# Residue replacements in a minibinder against a SnoaL-like domain

The binding site on this SnoaL-like domain-containing protein from Actinomycetes combines nonpolar side chains, acidic helix residues, arginines and exposed loop backbone. A binder must cover the nonpolar surface while finding partners for the polar groups that it screens from water. All structures and effects on binding described here come from computation, not from experiment.

Target sequence: MTTNETAVSTTSVTALYARQSHAIDNGDAAVWAGTFTPDGSFSSPTFGDPIVGTEALTRFAEGVYADLQAEGVRQRHWLNSVDVDTPASTARAYLMIVRVDAEGTPSLLRHVVITDDLAVTDTGELRVRARQVRRDP

Starting 89-residue binder: GKKWYKMFIPLYLDDLPEDVDVEEIKKRMKKKAKKAKKKIRKIIKELGEKDVKITLEPPFGGFDLAKRRLIVYSKNPDFFEKFDEIANR

A model of the two together, with the target as the first chain:
């Protein structure tokens, strides 16, 4: 059964976020950028301008991983507390970024709140259309 | 010319208010970099090293204004081991 209603749900959004986290954490920048729509955007109060489109999103994720390699550390993105508004096709979640140093010692690097506008592709795949990040008050 | 070796020192702004604007981010980063440079120059003096350069640059993933890094350049390949010994004591 193909579901045109593989719709915005807690299950589908959680799966999307898991794919995103593994992709950016392991240097799979094209996979991470592909979890956004081709015109997708990613904004934060600390960005000068939003990051828009597959090319820019890929460069962002490549740069993030290159920085980790240069610093000799790992990061792990944990998206939790996923709250989905199916009629609005939006989600919000808490993002906890854990930094793991060269000795394997984890520490909490940052906690932020994300708010996503979501889209479903013609083939039924869930994507982020617009992500907004705010630092935790 | 001798070859330049480099060390990366990341700078992060951790304590930003929810409503922070870009100009405040830049101001706080400038202050943090100035403090870090002062500490680094103190270590350079203690080591007696010459031909050391320090630059402030965006990281490779440079979209986030709350992230910058200092790059310390030296012509002495042993400088960074000595630097780390002092910095971590």
């Amino acid at each position: 059964m193909t579901t045109n209603e593989t719709a915005v749900s807690t299950t589908s959004v959680t799966a999307l976020y898991a794919r995103q986290s593994h992709a950016i954490d392991n240097g799979d920048a094209a996979v991470w950028a592909g979890t956004f729509t081709p015109d997708g955007s990613f904004s934060s109060p600390t960005f000068g301008d939003p990051i828009v489109g597959t090319e820019a999103l890929t460069r962002f994720a490549e740069g993030v991983y290159a920085d980790l390699q240069a610093e000799g550390v790992r990061q792990r993105h944990w998206l939790n507390s996923v709250d989905v508004d199916t009629p609005a096709s939006t989600a919000r979640a808490y993002l906890m970024i854990v930094r793991v140093d060269a000795e394997g010692t984890p520490s909490l690097l940052r906690h932020v709140v994300i708010t996503d506008d979501l889209a479903v592709t013609d083939t039924g795949e869930l994507r982020v259309r617009a992500r907004q990040v705010r630092r935790d008050p | 010319g001798k070859k330049w070796y480099k060390m990366f020192i990341p700078l992060y702004l951790d304590d930003l208010p929810e409503d922070v604007d870009v100009e405040e981010i830049k101001k706080r980063m400038k202050k943090k970099a100035k403090k870090a440079k002062k500490k680094i120059r103190k270590i350079i003096k203690e080591l007696g090293e010459k031909d050391v350069k320090i630059t402030l640059e965006p990281p490779f993933g440079g979209f986030d204004l709350a992230k910058r890094r200092l790059i310390v350049y030296s012509k002495n390949p042993d400088f960074f081991e000595k630097f780390d010994e002092i910095a971590n004591r």

Initially, the binder loop from Phe60 to Ala66 spans the target's Thr46 loop and the helix bearing target Asp67. The binder's first strand meets target Ala70 and Glu71, and the loop after it reaches target Arg134 and Arg135. Each variant is made from, and compared with, the best design so far, called the incumbent.

## Y12N, F60Y and L65P

Y12N, F60Y and L65P are evaluated together for their effect on binding, and the prediction is strongly unfavorable. In the incumbent, Tyr12 hydrogen-bonds to target Glu71, Phe60 lies against the target helix, and Leu65 pairs its backbone with that of target Thr46. The variant has no reliably modelled complex. Proline lacks an amide hydrogen and could disrupt the backbone pairing, but its contribution is not isolated.

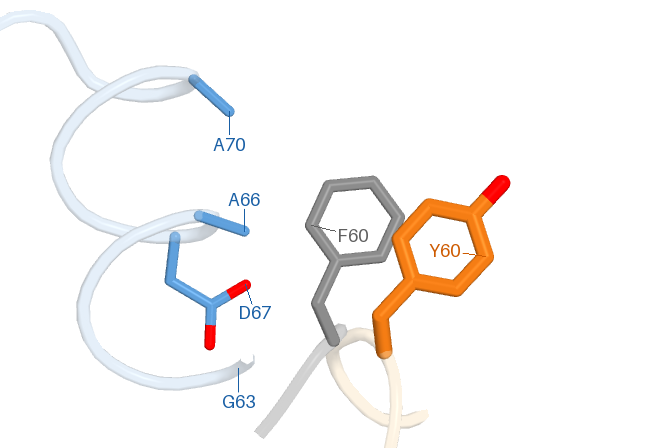
F60Y is overlaid on the earlier pose near target Gly63, Ala66 and Asp67, with the old side chain gray, the new one orange and target residues blue. Here and below, any dashes link polar atoms that lie close in one sampled model; the description keeps to bonds found in a majority of the models.

## F8M, E18D and F60L

With F8M, E18D and F60L introduced, predicted affinity falls sharply, and the binder cannot be placed with confidence. The original residues contact target Ala70, Arg134 and the helix around Ala66, respectively. The shorter aspartate may strain the salt bridge to Arg134, and leucine may cover the helix less well than a flat ring.

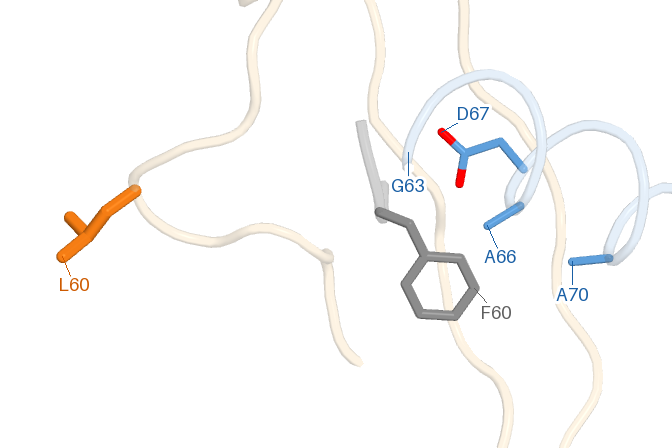
F60L is superimposed on the earlier pose beside target Gly63, Ala66, Asp67 and Ala70.

## P10S and V20I

For P10S with V20I, the computed effect on binding is strongly unfavorable. Binder Pro10 rests on target Glu71, whereas binder Val20 only grazes target Pro45. Serine offers less nonpolar surface and isoleucine adds bulk, but without a dependable structure the cause remains open.

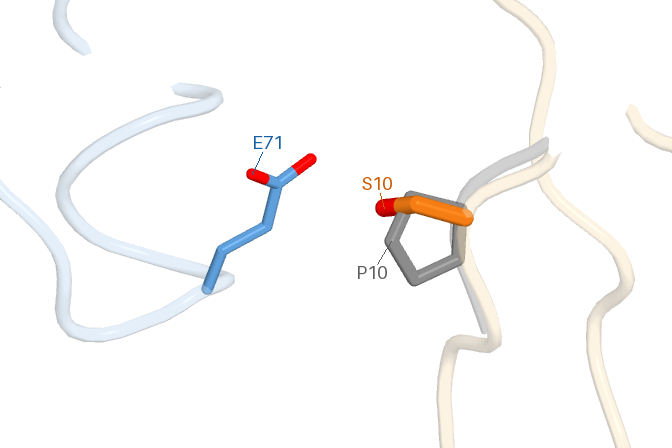
P10S is shown on the earlier pose with target Glu71.

## E18L and K67A

E18L and K67A are assessed for binding, and the computed verdict is strongly unfavorable. Leucine cannot keep the salt bridge from binder Glu18 to target Arg134, while binder Lys67 has no persistent target contact at this stage. No reliable pose emerges, and the loss cannot be assigned to either replacement.

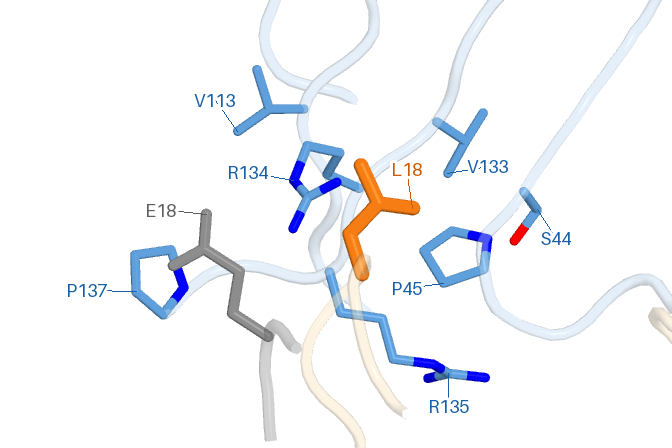
E18L is overlaid on the earlier pose near target Pro45, Arg134, Arg135 and Pro137.

## Y12F, L16K and L65K

With Y12F, L16K and L65K in place, modelled affinity drops steeply and the pose becomes uncertain. Phenylalanine lacks the hydroxyl that can bond to target Glu71. The lysines replace leucines lying against target Arg135 and Thr46, so charge repulsion and the cost of burying a charge may both contribute.

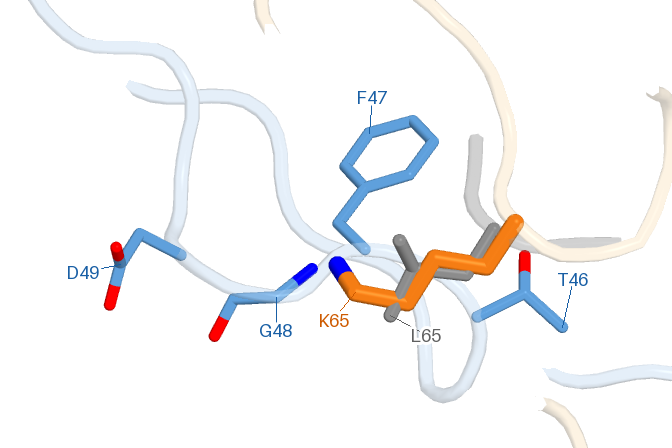
L65K is placed on the earlier pose beside target Thr46, Phe47, Gly48 and Asp49.

## P10L and L13F

The predicted effect of P10L with L13F on binding is strongly unfavorable. In the incumbent, Pro10 contacts target Glu71 and Leu13 lightly brushes target Arg135. The larger side chains may crowd the interface, although no trustworthy pose is available to confirm this.

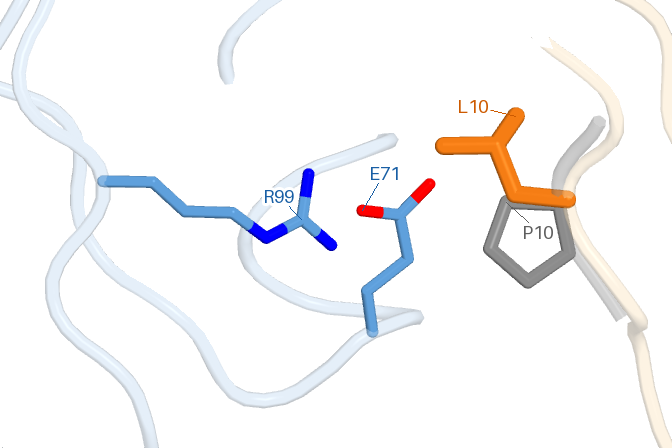
P10L is drawn on the earlier pose with target Glu71 and Arg99.

## D64N and A66I

D64N and A66I are evaluated jointly, and the binding prediction is strongly unfavorable, with no well-defined complex. In the incumbent, Asp64 hydrogen-bonds to target Thr46 and contacts target Phe47, while Ala66 sits against the same threonine. Asparagine preserves size and hydrogen-bonding capacity, which makes the bulky, branched isoleucine the more plausible cause.

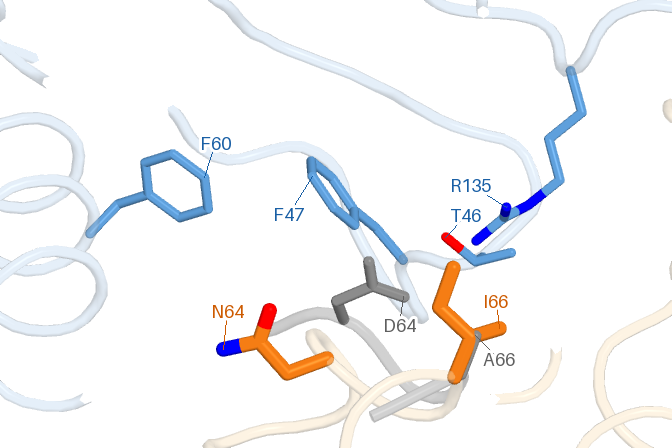
D64N and A66I are overlaid on the earlier pose near target Thr46, Phe47, Phe60 and Arg135.

## F8V and P10A

With F8V and P10A introduced, predicted affinity rises, and this variant becomes the incumbent. Binder Val8 contacts target Glu71 as well as Ala70, and binder Ala10 still rests on Glu71. Binder Tyr12 loses its hydrogen bond to that glutamate, but binder Lys67 gains a salt bridge to it and packs against target Asp67.

Compact nonpolar residues may let the strand settle better against the helix. This would fit the poor results for variants with polar serine or larger leucine at position 10, although none of these replacements is tested alone.

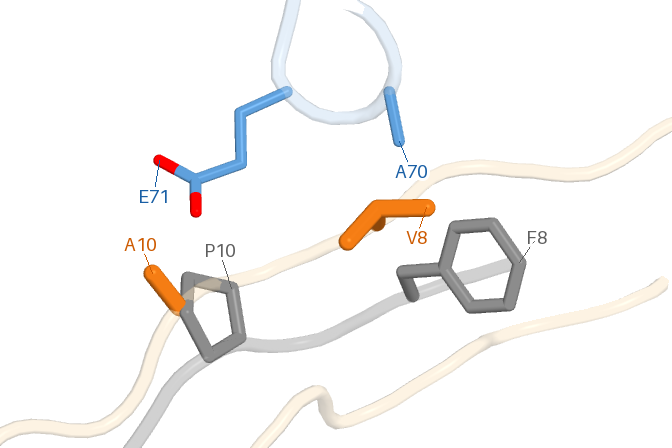
F8V and P10A are shown with target Ala70 and Glu71.

## L13K and K67L

For L13K with K67L, the computed effect on binding is strongly unfavorable, and no dependable pose results. Leucine cannot form the salt bridges that binder Lys67 makes with target Asp67 and Glu71. The backbone of binder Leu13 hydrogen-bonds to target Arg135, so a lysine there may also bring like charges together.

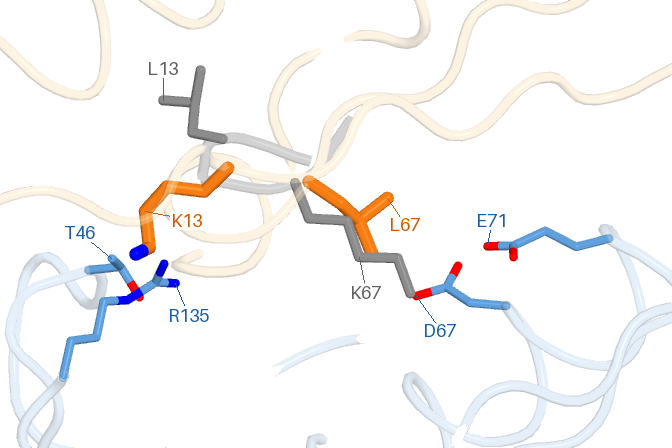
K67L and L13K are superimposed on the earlier pose with target Thr46, Asp67, Glu71 and Arg135.

## F63Y and R69L

F63Y and R69L are assessed for binding, and the prediction is favorable, so both are carried forward. Binder Tyr63 keeps the ring's contacts with target Ile51 and Phe60 and exchanges target Arg59 for Phe47. Binder Leu69 only skims target Asp67 and Glu71, giving up the arginine's salt bridge to Asp67, and binder Lys67 stops packing against that aspartate. Better seating of the ring among nonpolar residues may outweigh these losses, but either replacement could supply the gain.

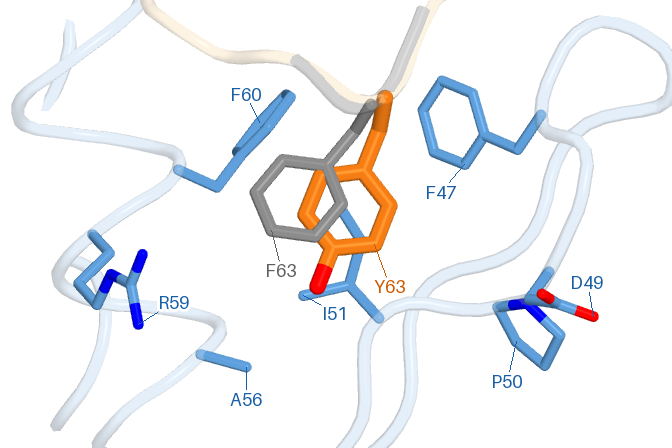
F63Y is shown among target Phe47, Pro50, Ile51, Arg59 and Phe60.

## Y12S, E18Y and Y63M

With Y12S, E18Y and Y63M introduced, expected affinity falls steeply. Binder Ser12 loses the tyrosine's contact with target Leu109. Binder Tyr18 lies against target Arg134 and Pro137 in place of a salt bridge, and binder Lys67 loses its bridge to target Asp67. Binder Met63 retains the ring's three partners, which suggests that the cost lies elsewhere or in the quality of its packing.

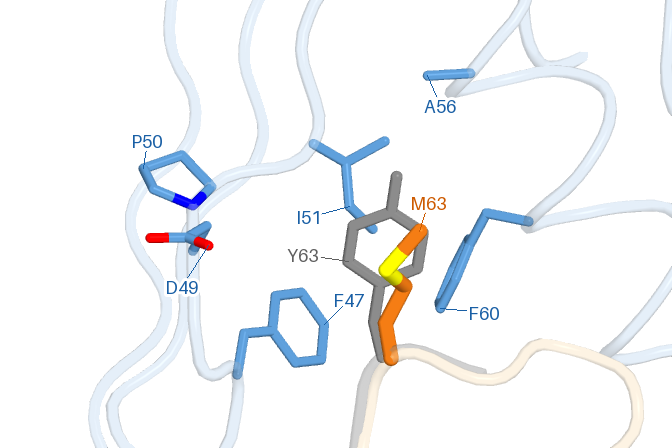
Y63M is shown near target Phe47, Ile51 and Phe60.

## E18M, F60N and A66K

The modelled effect of E18M, F60N and A66K on binding is strongly unfavorable. Binder Met18 trades the bridge to target Arg134 for packing against Arg135 and Pro137. Binder Asn60 adds a hydrogen bond to target Asp67 but loses target Ala66, and binder Lys66 approaches target Arg110, where repulsion is likely. Binder Ala10, Leu13 and Lys67 also lose interactions, suggesting a broadly disturbed interface.

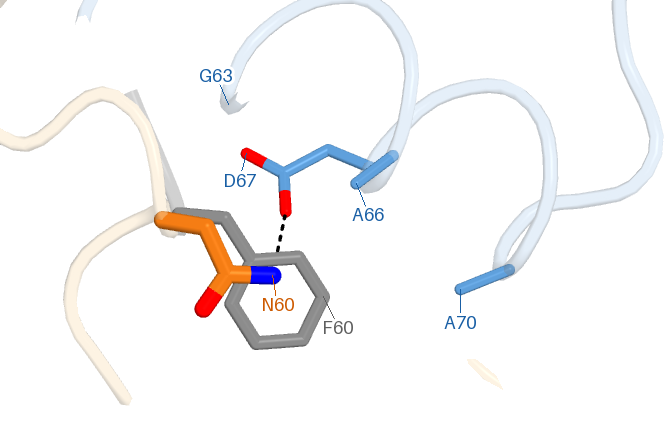
F60N is shown beside target Gly63, Ala66, Asp67 and Ala70.

## M7R, E57R and E85K

M7R, E57R and E85K are evaluated together, and the binding prediction is favorable, so all three enter the incumbent. None of these positions makes a lasting target contact before or after, although binder Tyr63 now also reaches target Pro50. The contacts do not readily explain the gain. Added positive charge may complement the site's acidic residues at a distance.

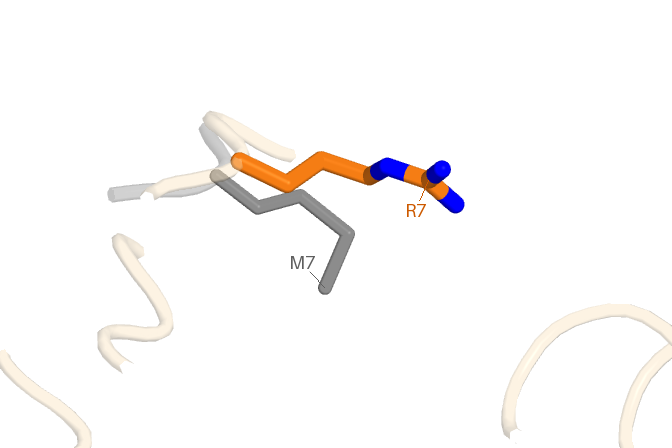
M7R is shown with no target residue near enough to be drawn.

## Y12H, G62P and L65I

With Y12H, G62P and L65I in place, predicted affinity drops sharply. Binder His12 keeps target Leu109 and adds a hydrogen bond to target Arg110, while binder Ile65 keeps the backbone bond to target Thr46 and adds packing there. However, binder Pro62 loses glycine's faint contact with target Phe60, and binder Tyr63 leaves target Pro50. Binder Lys67 regains packing against target Asp67 but loses its bridge to Glu71. Proline may distort the loop enough to outweigh the new contacts.

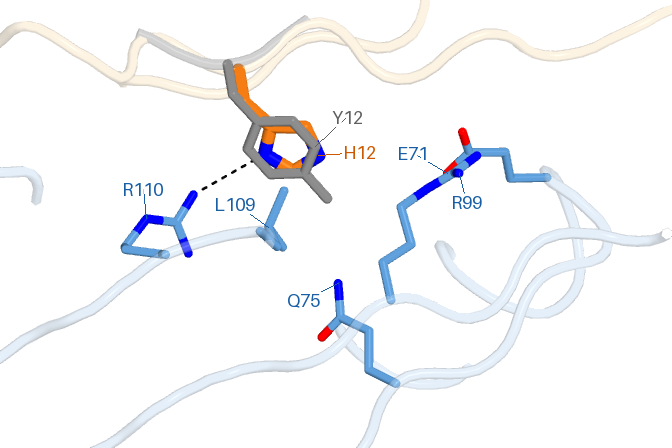
Y12H is shown with target Glu71, Gln75, Arg99, Leu109 and Arg110.

## L16Y and A66P

For L16Y with A66P, the computed effect on binding is strongly unfavorable, and the binder's placement is unresolved. In the incumbent, Leu16 grazes target Thr46 and Arg135, and Ala66 rests on that threonine. Tyrosine may be too large for this space, or proline may disturb the neighboring backbone bond from binder Leu65.

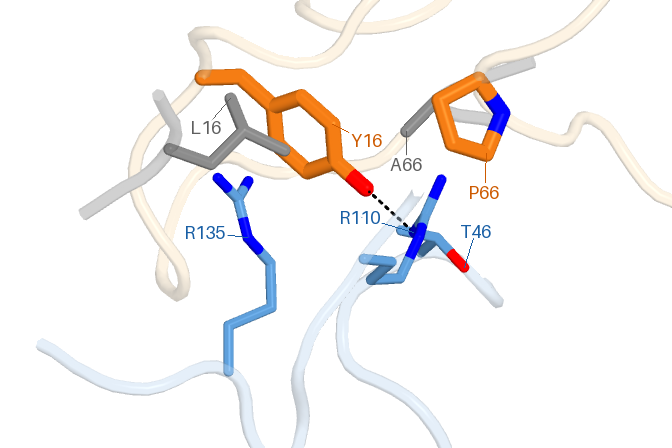
L16Y and A66P are overlaid on the earlier pose near target Thr46, Arg110 and Arg135.

## G61W and Y63W

G61W and Y63W are assessed for binding, and the computed verdict is strongly unfavorable. Where glycine only brushes the helix, binder Trp61 contacts target Arg59 and Gly63 and hydrogen-bonds to the Arg59 backbone. Binder Trp63 gains that arginine but loses target Phe47 and Pro50, and binder Phe60 no longer packs against target Asp67. The large rings appear to shift the loop, at a cost that extra packing by binder Glu18 and Leu65 does not repay.

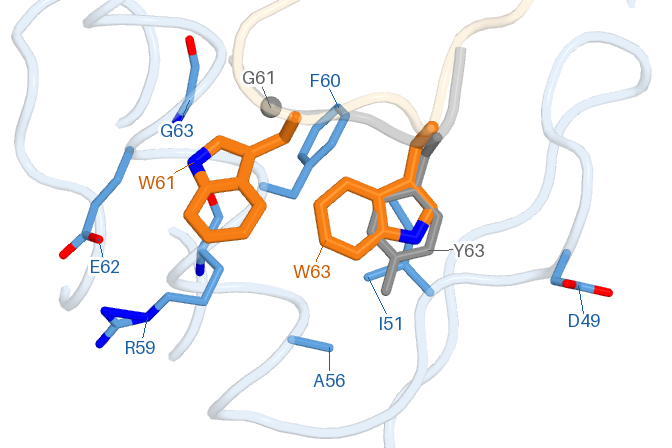
Y63W and G61W are shown near target Ile51, Arg59, Phe60 and Gly63.

## E18V and D64N

With E18V and D64N introduced, predicted affinity holds about steady, and the incumbent is retained. Binder Val18 contacts target Pro137, as does the incumbent's Glu18, which by now forms no salt bridge. Binder Asn64 preserves the hydrogen bond to target Thr46 and the contact with Phe47. Neither charge appears essential here, which points toward A66I as the cause of the earlier loss with D64N, albeit in a different background.

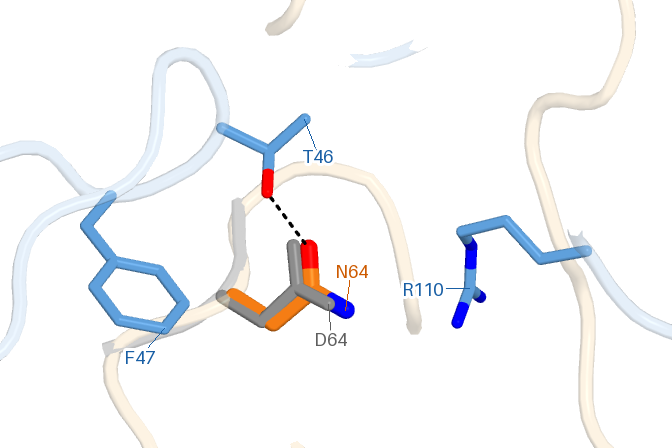
D64N is shown with target Thr46, Phe47 and Arg110.

## The final design and the preferences of the site

The best design carries M7R, F8V, P10A, E57R, F63Y, R69L and E85K. Its interface is confidently modelled, and it is predicted to bind far better than the starting binder.

Final sequence: GKKWYKRVIALYLDDLPEDVDVEEIKKRMKKKAKKAKKKIRKIIKELGEKDVKITLRPPFGGYDLAKRLLIVYSKNPDFFEKFDKIANR

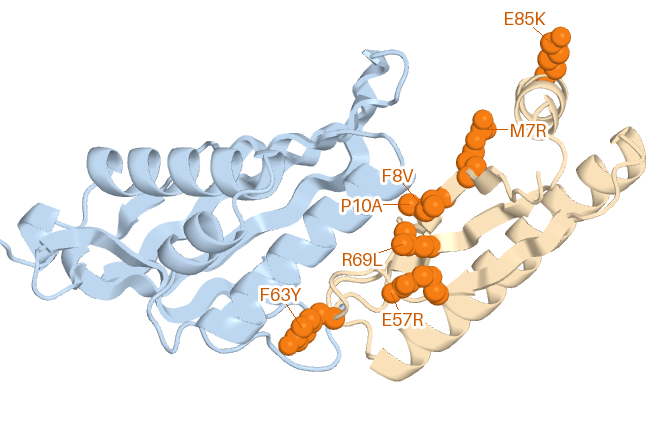
The final complex is shown with the target pale blue, the binder pale orange and the side chains that differ from the start as orange spheres.

The predictions favor an interface built around the binder's 60–66 loop. Binder Phe60 covers the target helix, and binder Tyr63 lies among target Phe47, Pro50, Ile51 and Phe60. Target Thr46 is met by a hydrogen-bonding aspartate or asparagine at binder position 64, the backbone of Leu65, a small Ala66 and the nearby Ile25.

Elsewhere on the binder, they favor compact nonpolar residues at positions 8 and 10, Tyr12 against target Leu109, and Lys67 paired with target Asp67 and Glu71. Binder position 18 accepts glutamate or valine in the final background, and added positive charge outside the contact surface appears helpful.

The predictions argue against proline or tryptophan in the central loop, bulk at binder positions 10 and 66, and lysine near the target's arginines. Because every variant combines replacements, these preferences for individual positions remain inferences.